# Nanobody mutations against a bacterial glutaredoxin family protein

Target, a bacterial glutaredoxin family protein: MQQGNERVVVYGADWCGVTTGTLRHLDQIGVPYDYVDVDQDAAASQWVKDQNKGKELKPTLDIEGEVLSAPRDYMLDDALKRHGILA

Starting nanobody binder, numbered sequentially along the chain: QVQLVESGGGLVQAGGSLRLSCTASGYSVGLNIMAWYRQAPGKERELVAAIFLHDSTTYADSVKGRFTISRDNTKNTVSLQMDSLKPEDTAVYYCNALSVGRGRGRNESFWGQGTQVTVSS

Predicted structure:
Amino acid sequence: MQQGNERVVVYGADWCGVTTGTLRHLDQIGVPYDYVDVDQDAAASQWVKDQNKGKELKPTLDIEGEVLSAPRDYMLDDALKRHGILA
Amino acid sequence: QVQLVESGGGLVQAGGSLRLSCTASGYSVGLNIMAWYRQAPGKERELVAAIFLHDSTTYADSVKGRFTISRDNTKNTVSLQMDSLKPEDTAVYYCNALSVGRGRGRNESFWGQGTQVTVSS
């Protein structure tokens, strides 16, 4: 069983273009992440809704406890820098 | 091999309390998503509570304020404290682990055998 261990967790769905765009960006800048498919897990879906006033916004990222909902790339990079994940 | 073993179920009077425990082997409860689900006869299985990688939690509306999920990484257990129990809480409770992998890898669910909770009026 492959266990999660990354400072960045991405909650999203494979069919969502914004999700795949964010994953591609993380790949391009070399930041590792764990990925959770909210279509496959009711707990993850509910958690995303809790973070977003009942809306299942995709992707929603958890960066060491800081939650970003569908961030644009520059906002994501800024958060990663604040957490020391990106130089 | 992942195994999840639930304990702590039983018969309790309305207004009472129970504490469910789930012990994992072959799996770290602290590195993945752990949850409790329940299923009453004739109903679909429903989420009760979950605890996430960075210790955030979520609860079904029907149990908020009455149930508390917690994790003990040293004992590799997840617990569900259930207070102010009602007859409608009667169900088989299942421990669930969702494996969370690097990159776009598949998530995989693992389930315990379930433990019966019966709340009498």

All structures and binding effects described here are computed, not measured.

## I33R/F52S/G103N

Carrying I33R/F52S/G103N, the binder forms a far weaker predicted interaction than its parent, the starting design. In CDR2, Phe52 rests against target Tyr11, Ala43, Ala44 and Trp47, and the small serine largely vacates this surface, a plausible cost. In CDR1, Arg33 trades contact with target Val36 for Ala43 and a salt bridge to Asp41. In CDR3, Asn103 keeps the backbone hydrogen bond to target Tyr33.

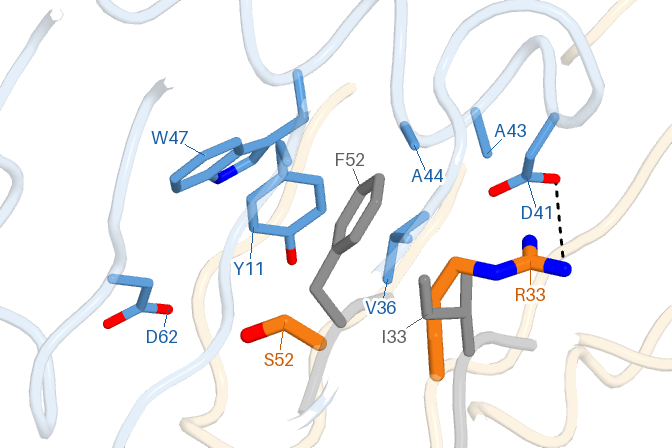
F52S and I33R near target Tyr11, Val36, Asp41 and Trp47, with old side chains gray, new ones orange and target residues blue. Throughout, dashed lines are the polar contacts of just the one model drawn; some don't hold up in repeat predictions, and the text doesn't count them.

## S28I

The S28I mutant matches the parent in predicted binding. This CDR1 residue goes from grazing target Gln3 to lying against Met1, but binder Val2 loses Met1 and binder Asn32 loses Gln3. The changes may cancel, and the parent is kept.

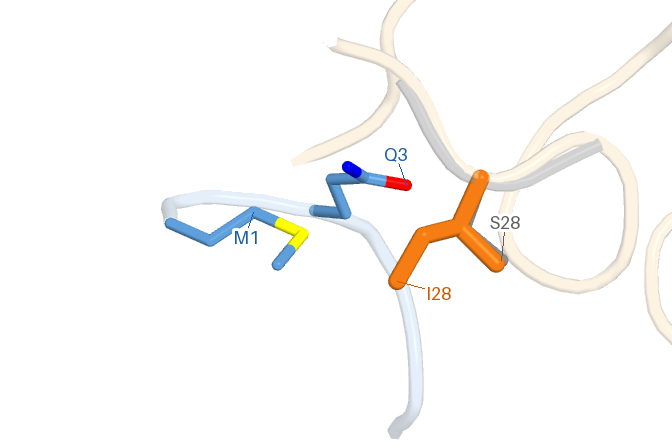
S28I with target Met1 and Gln3.

## L31G/S56N/L98I

If the binder takes on L31G/S56N/L98I, its engagement will likely be preserved. Gly31 gains a backbone hydrogen bond to target Gly4. In CDR2, Asn56 stays against target Trp47 but hydrogen-bonds to Asp62, whereas serine bonded to the tryptophan. Ile98 touches target Asp41 as leucine did. With no net gain, none is adopted.

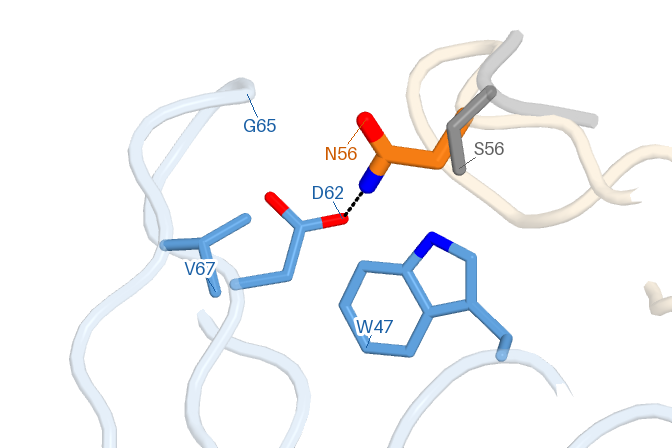
S56N with target Trp47, Asp62, Gly65 and Val67.

## G26N/T57E

The binder with G26N/T57E is a predicted hit comparable to the parent, which stays. Both positions are peripheral, probably explaining the tolerance. Gly26 only brushes target Met1 and Gln3, and asparagine finds no stable partner. Position 57 skims target Trp47 with either side chain.

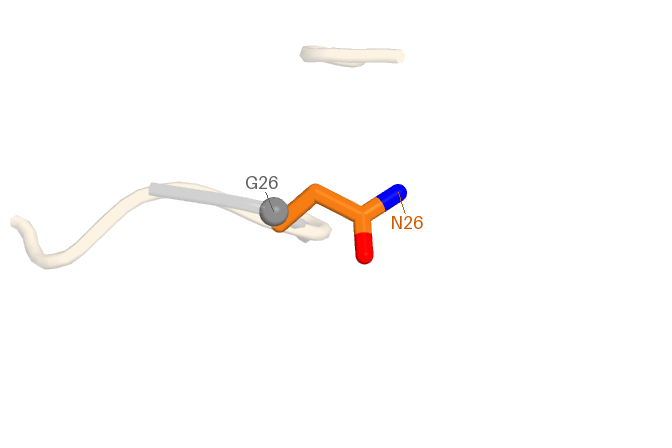
G26N, with no target residue close enough to be drawn.

## T58R/L98S

For T58R/L98S, predicted binding is sharply down. Arg58 turns a hydrogen bond with target Asp50 into a salt bridge but loses Trp47. Ser98 replaces leucine's packing against target Asp41 with a hydrogen bond, and binder Phe52 loses target Tyr11. The new polar bonds, which must compete with water, seem not to repay the lost packing.

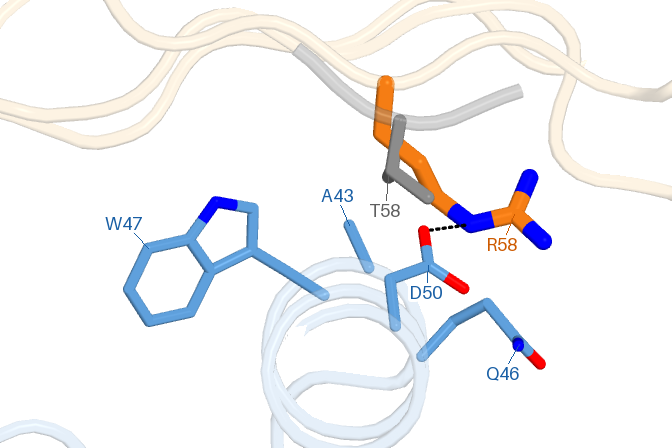
T58R with target Ala43, Gln46, Trp47 and Asp50.

## L98F

Judged against the parent, the L98F mutant has a firmer predicted hold. Leucine at this CDR3 position reaches only target Asp41, whereas phenylalanine also covers Val36 and Gln40. The broader ring probably fills space that leucine leaves open. This mutant becomes the parent.

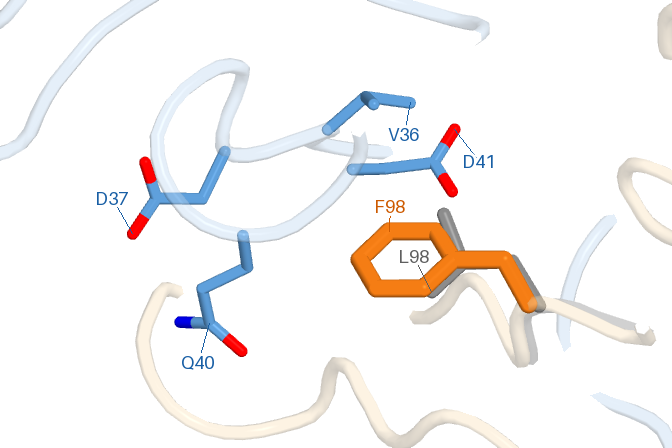
L98F with target Val36, Asp37, Gln40 and Asp41.

## L31M/L53Y/S99A

With L31M/L53Y/S99A, the modelled interaction is stronger than the parent's. Tyr53 keeps leucine's contact with target Val9 and adds a hydrogen bond to Asp34, suiting a sheet surface that is both hydrophobic and acidic. Met31 exchanges a backbone bond to target Gly4 for packing against Gln3 and Asn5, while Ala99 meets Met1, which serine did not. Binder Asn32 also gains hydrogen bonds to target Gln3 and Gly4. All three mutations are carried forward, their separate contributions unknown.

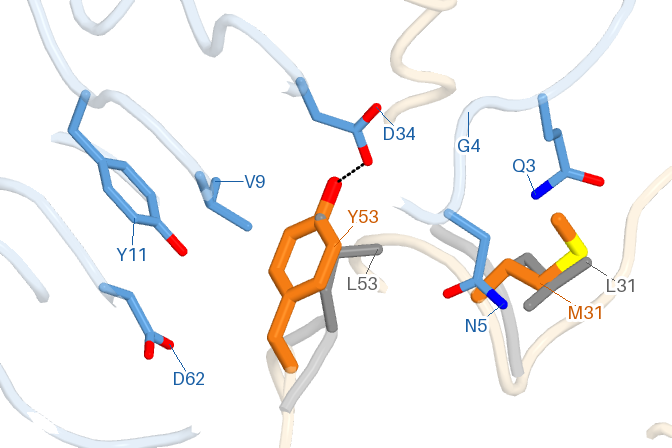
L53Y and L31M with target Gln3, Asn5, Val9 and Asp34.

## Y27S/R106F

The Y27S/R106F mutant is predicted to bind about as well as the parent, which is retained. Ser27 gives up tyrosine's contact with target Gln3, and Phe106 loses arginine's marginal one with Met1. Binder Ser28 and Met31 also release the target's N-terminal segment, but new salt bridges from binder Arg102 to target Glu6 and Asp34 may compensate.

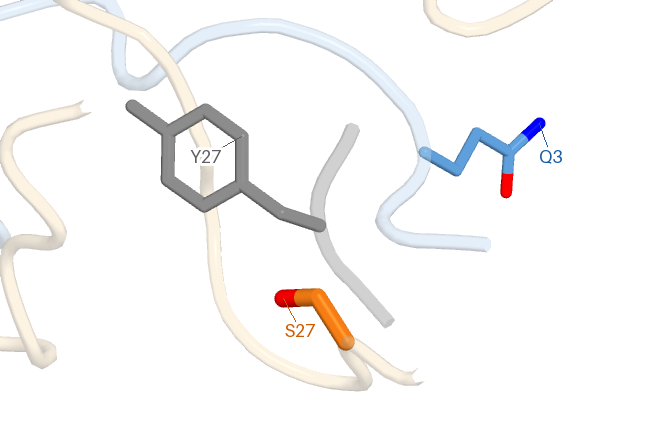
Y27S with target Gln3.

## F52S/Y53L/V100H

Should the binder acquire F52S/Y53L/V100H, its engagement will likely be severely impaired. Ser52 abandons target Ala43 and Ala44 and scarcely reaches Trp47. Leu53 loses the bond to target Asp34 and most contact with Val9. His100 stays against target Asp34 and Val36, replacing a backbone bond to Gly4 with a bond to Asp34. Removing neighboring aromatic rings is a likely cause, though no mutation is isolated.

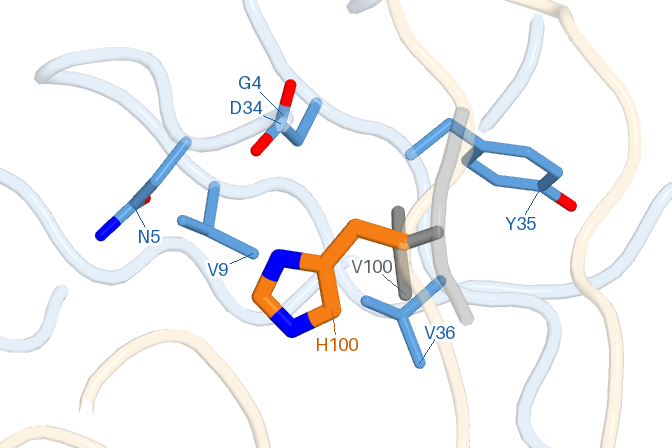
V100H with target Gly4, Asp34 and Val36.

## N32I

The binder with N32I is a weaker predicted hit than the parent. The CDR1 asparagine lies against target Gln3 and hydrogen-bonds to it and to the Gly4 backbone. Isoleucine has no polar side-chain atoms and makes no lasting contact, suggesting that the amide helps secure this loop.

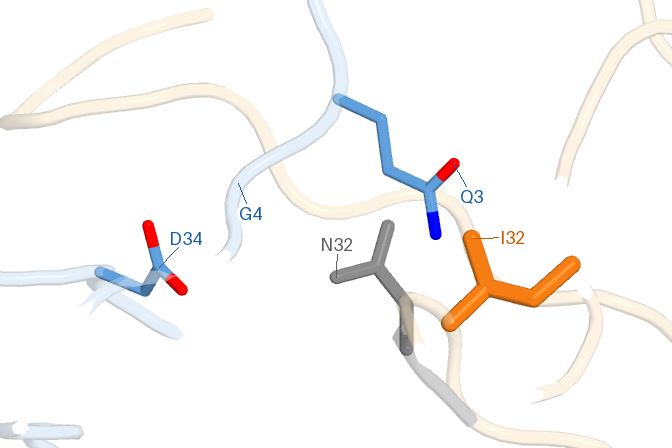
N32I with target Gln3, Gly4 and Asp34.

## I33L/E108D

The prediction for I33L/E108D is that binding goes down. Leu33 touches target Val36 as isoleucine does, while the shorter Asp108 in CDR3 withdraws from target Met1. Either that withdrawal or the altered branching at position 33 could be responsible; the contacts do not settle it.

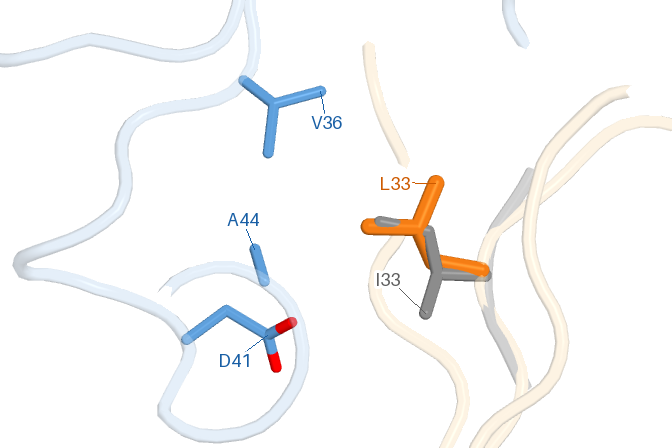
I33L with target Val36, Asp41 and Ala44.

## Y53Q/G101H

Compared with the parent, Y53Q/G101H has a looser predicted hold. Gln53 preserves the contact with target Val9 and the bond to Asp34, and His101, like glycine, only skirts the target. Binder Asn32, however, loses target Gln3 and Gly4, which may contribute to the decline.

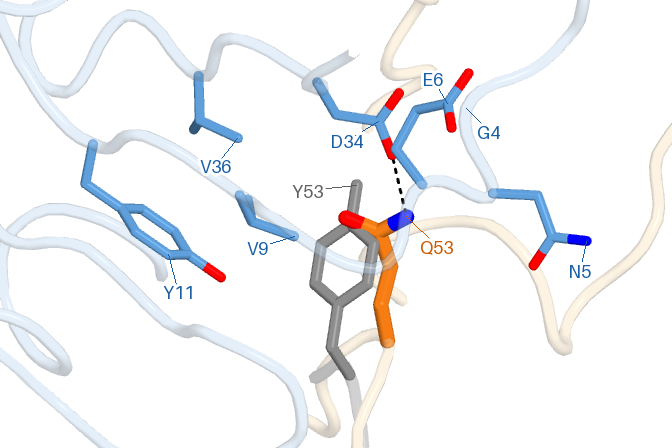
Y53Q with target Val9, Tyr11, Asp34 and Val36.

## H54Q

Carrying H54Q, the binder forms a much weaker predicted interaction than the parent. In CDR2, His54 hydrogen-bonds to target Asp62 and the Gly65 backbone and lies against Glu64 and Gly65. Glutamine retains only the Glu64 contact. Although polar, its flexible chain apparently cannot stand in for the ring.

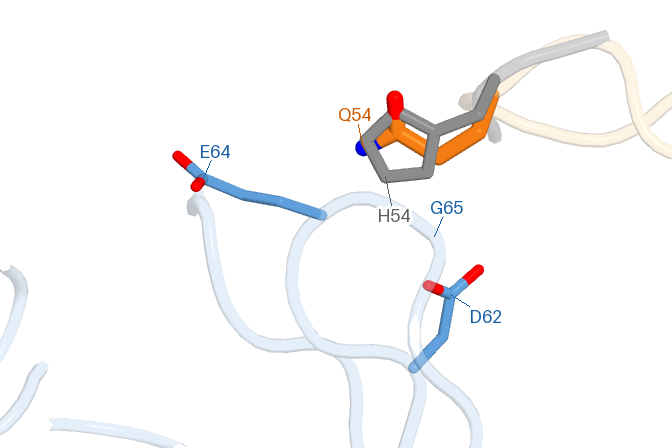
H54Q with target Asp62, Glu64 and Gly65.

## H54F/G101A

The H54F/G101A mutant outperforms the parent in predicted binding. Phe54 forfeits histidine's hydrogen bonds but spreads across target Arg7, Val9, Asp62, Glu64 and Gly65. Ala101 remains as marginal as glycine. This suggests that a flat ring covering valine and the carbon portions of charged side chains outweighs the bonds, although the alanine may contribute. Both mutations enter the parent.

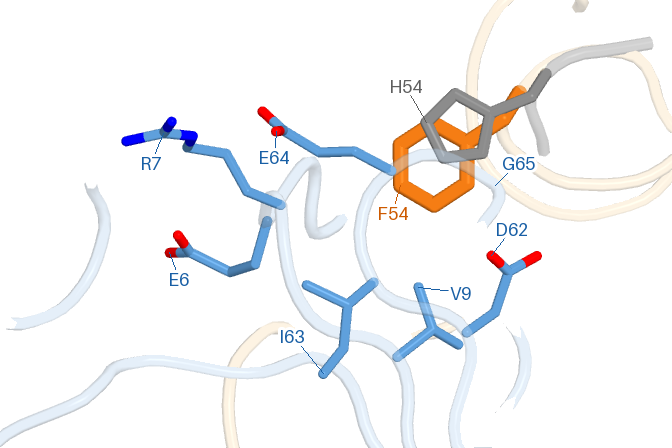
H54F with target Arg7, Val9, Asp62, Glu64 and Gly65.

## Y27W/I33T/F54Y

If the binder takes on Y27W/I33T/F54Y, its engagement is expected to be greatly impaired. Trp27 keeps target Gln3, but the smaller, polar Thr33 loses Val36, as does binder Phe98. Tyr54 retains target Asp62, Glu64 and Gly65 while losing Arg7 and Val9. Poorer coverage of these valines may explain the drop.

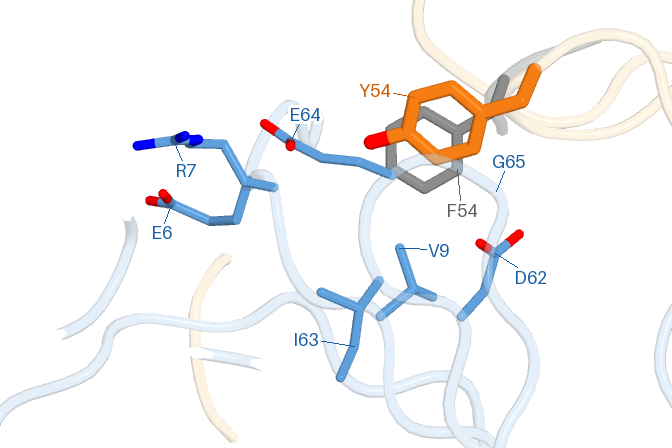
F54Y with target Arg7, Val9, Asp62, Glu64 and Gly65.

## Y53Q/F54H/A101G

The binder with Y53Q/F54H/A101G is a weaker modelled hit than the parent. His54 regains its bond to target Asp62 and adds one to the Glu6 backbone, but leaves Val9 and Gly65. Gln53 still bonds to target Asp34 without tyrosine's packing against it, and Gly101 stays peripheral. Hydrogen bonds again seem an inadequate substitute for surface coverage.

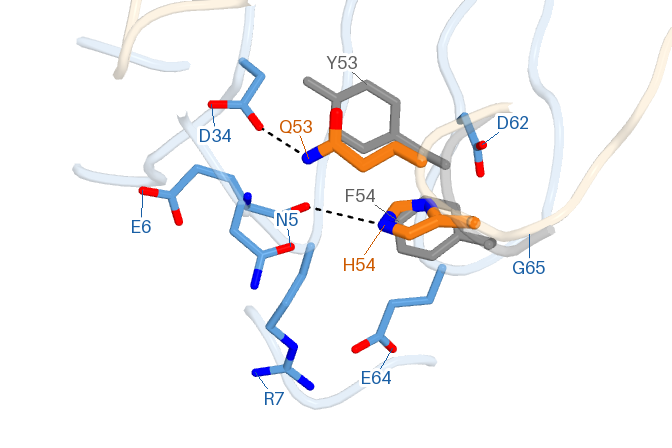
F54H and Y53Q with target Glu6, Arg7, Asp34 and Asp62.

## R102F/E108S

For R102F/E108S, computed binding is far down. In CDR3, Arg102 lies against target Gly4 and forms a salt bridge with Glu6. Phenylalanine touches target Glu6 and Pro32 but cannot pair with the charge, and binder Asn32 loses its bonds to target Gln3 and Gly4. Position 108 stays marginal to target Met1, making the arginine the likelier, though unproven, source of the loss.

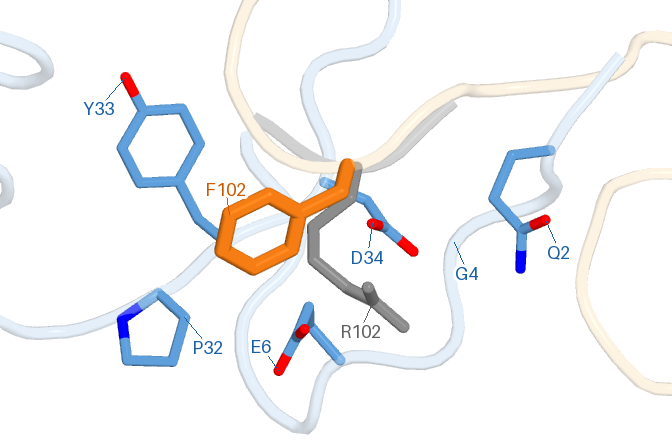
R102F with target Gly4, Glu6 and Pro32.

## Y53L/F54L/N96W

Judged against the parent, Y53L/F54L/N96W has a far looser predicted hold. Leu53 cannot hydrogen-bond to target Asp34, and Leu54 keeps Val9 and Asp62 but loses Arg7, Glu64 and Gly65. Trp96 in CDR3 makes fuller contact with target Asp41 than asparagine, yet the binder's framework Tyr37 loses target Ala42 and Ala43. Both the smaller CDR2 side chains and the bulky tryptophan may contribute.

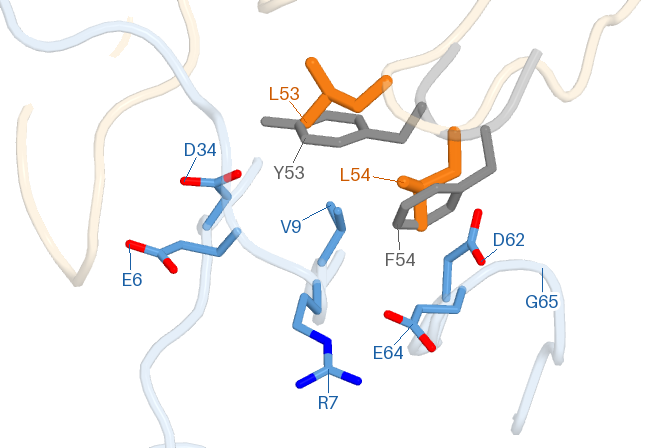
F54L and Y53L with target Arg7, Val9, Asp34 and Glu64.

## The final design and what the target favors

The best design carries L31M/L53Y/H54F/L98F/S99A/G101A and is predicted to bind far better than the start, through a confidently modelled interface.

Final sequence: QVQLVESGGGLVQAGGSLRLSCTASGYSVGMNIMAWYRQAPGKERELVAAIFYFDSTTYADSVKGRFTISRDNTKNTVSLQMDSLKPEDTAVYYCNAFAVARGRGRNESFWGQGTQVTVSS

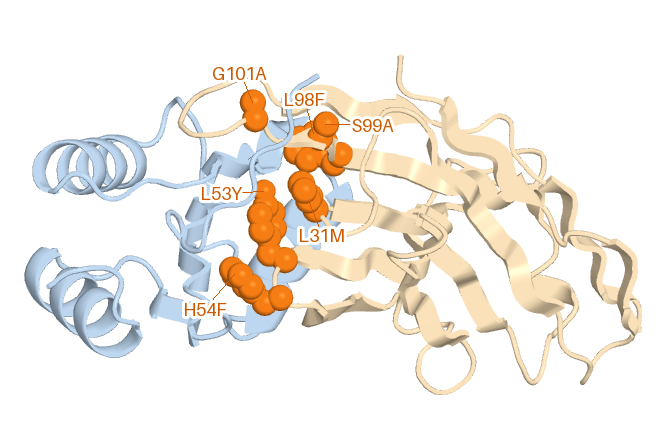
The final complex, with the target pale blue, the binder pale orange and side chains that differ from the start as orange spheres.

The predictions favor aromatic coverage of the target's sheet and adjoining helix. Binder Phe52 meets target Ala43 and Trp47, Tyr53 covers Val9 while bonding to Asp34, and Phe54 spans Arg7, Val9 and Asp62 to Gly65. Phe98, the only gain isolated by a single mutation, covers target Val36, Gln40 and Asp41. Binder Ile33 is best left beside target Val36, since every mutant replacing it fares worse, although each has other changes.

Polar groups are favored at specific sites: the binder's Asn32 amide at target Gln3 and Gly4, and probably the Arg102 charge at Glu6. The model also retains hydrogen bonds from binder Val100, Gly103 and Asn107 to the target backbone, and from Ser56 and Thr58 to target Trp47 and Asp50. Binder positions 26, 28 and 57 appear tolerant.

The predictions disfavor isoleucine at binder position 32 and glutamine at 54. On the less direct evidence of combined mutations, they also argue against shrinking the aromatic residues at 52 to 54, or giving up packing merely to add a hydrogen bond or salt bridge.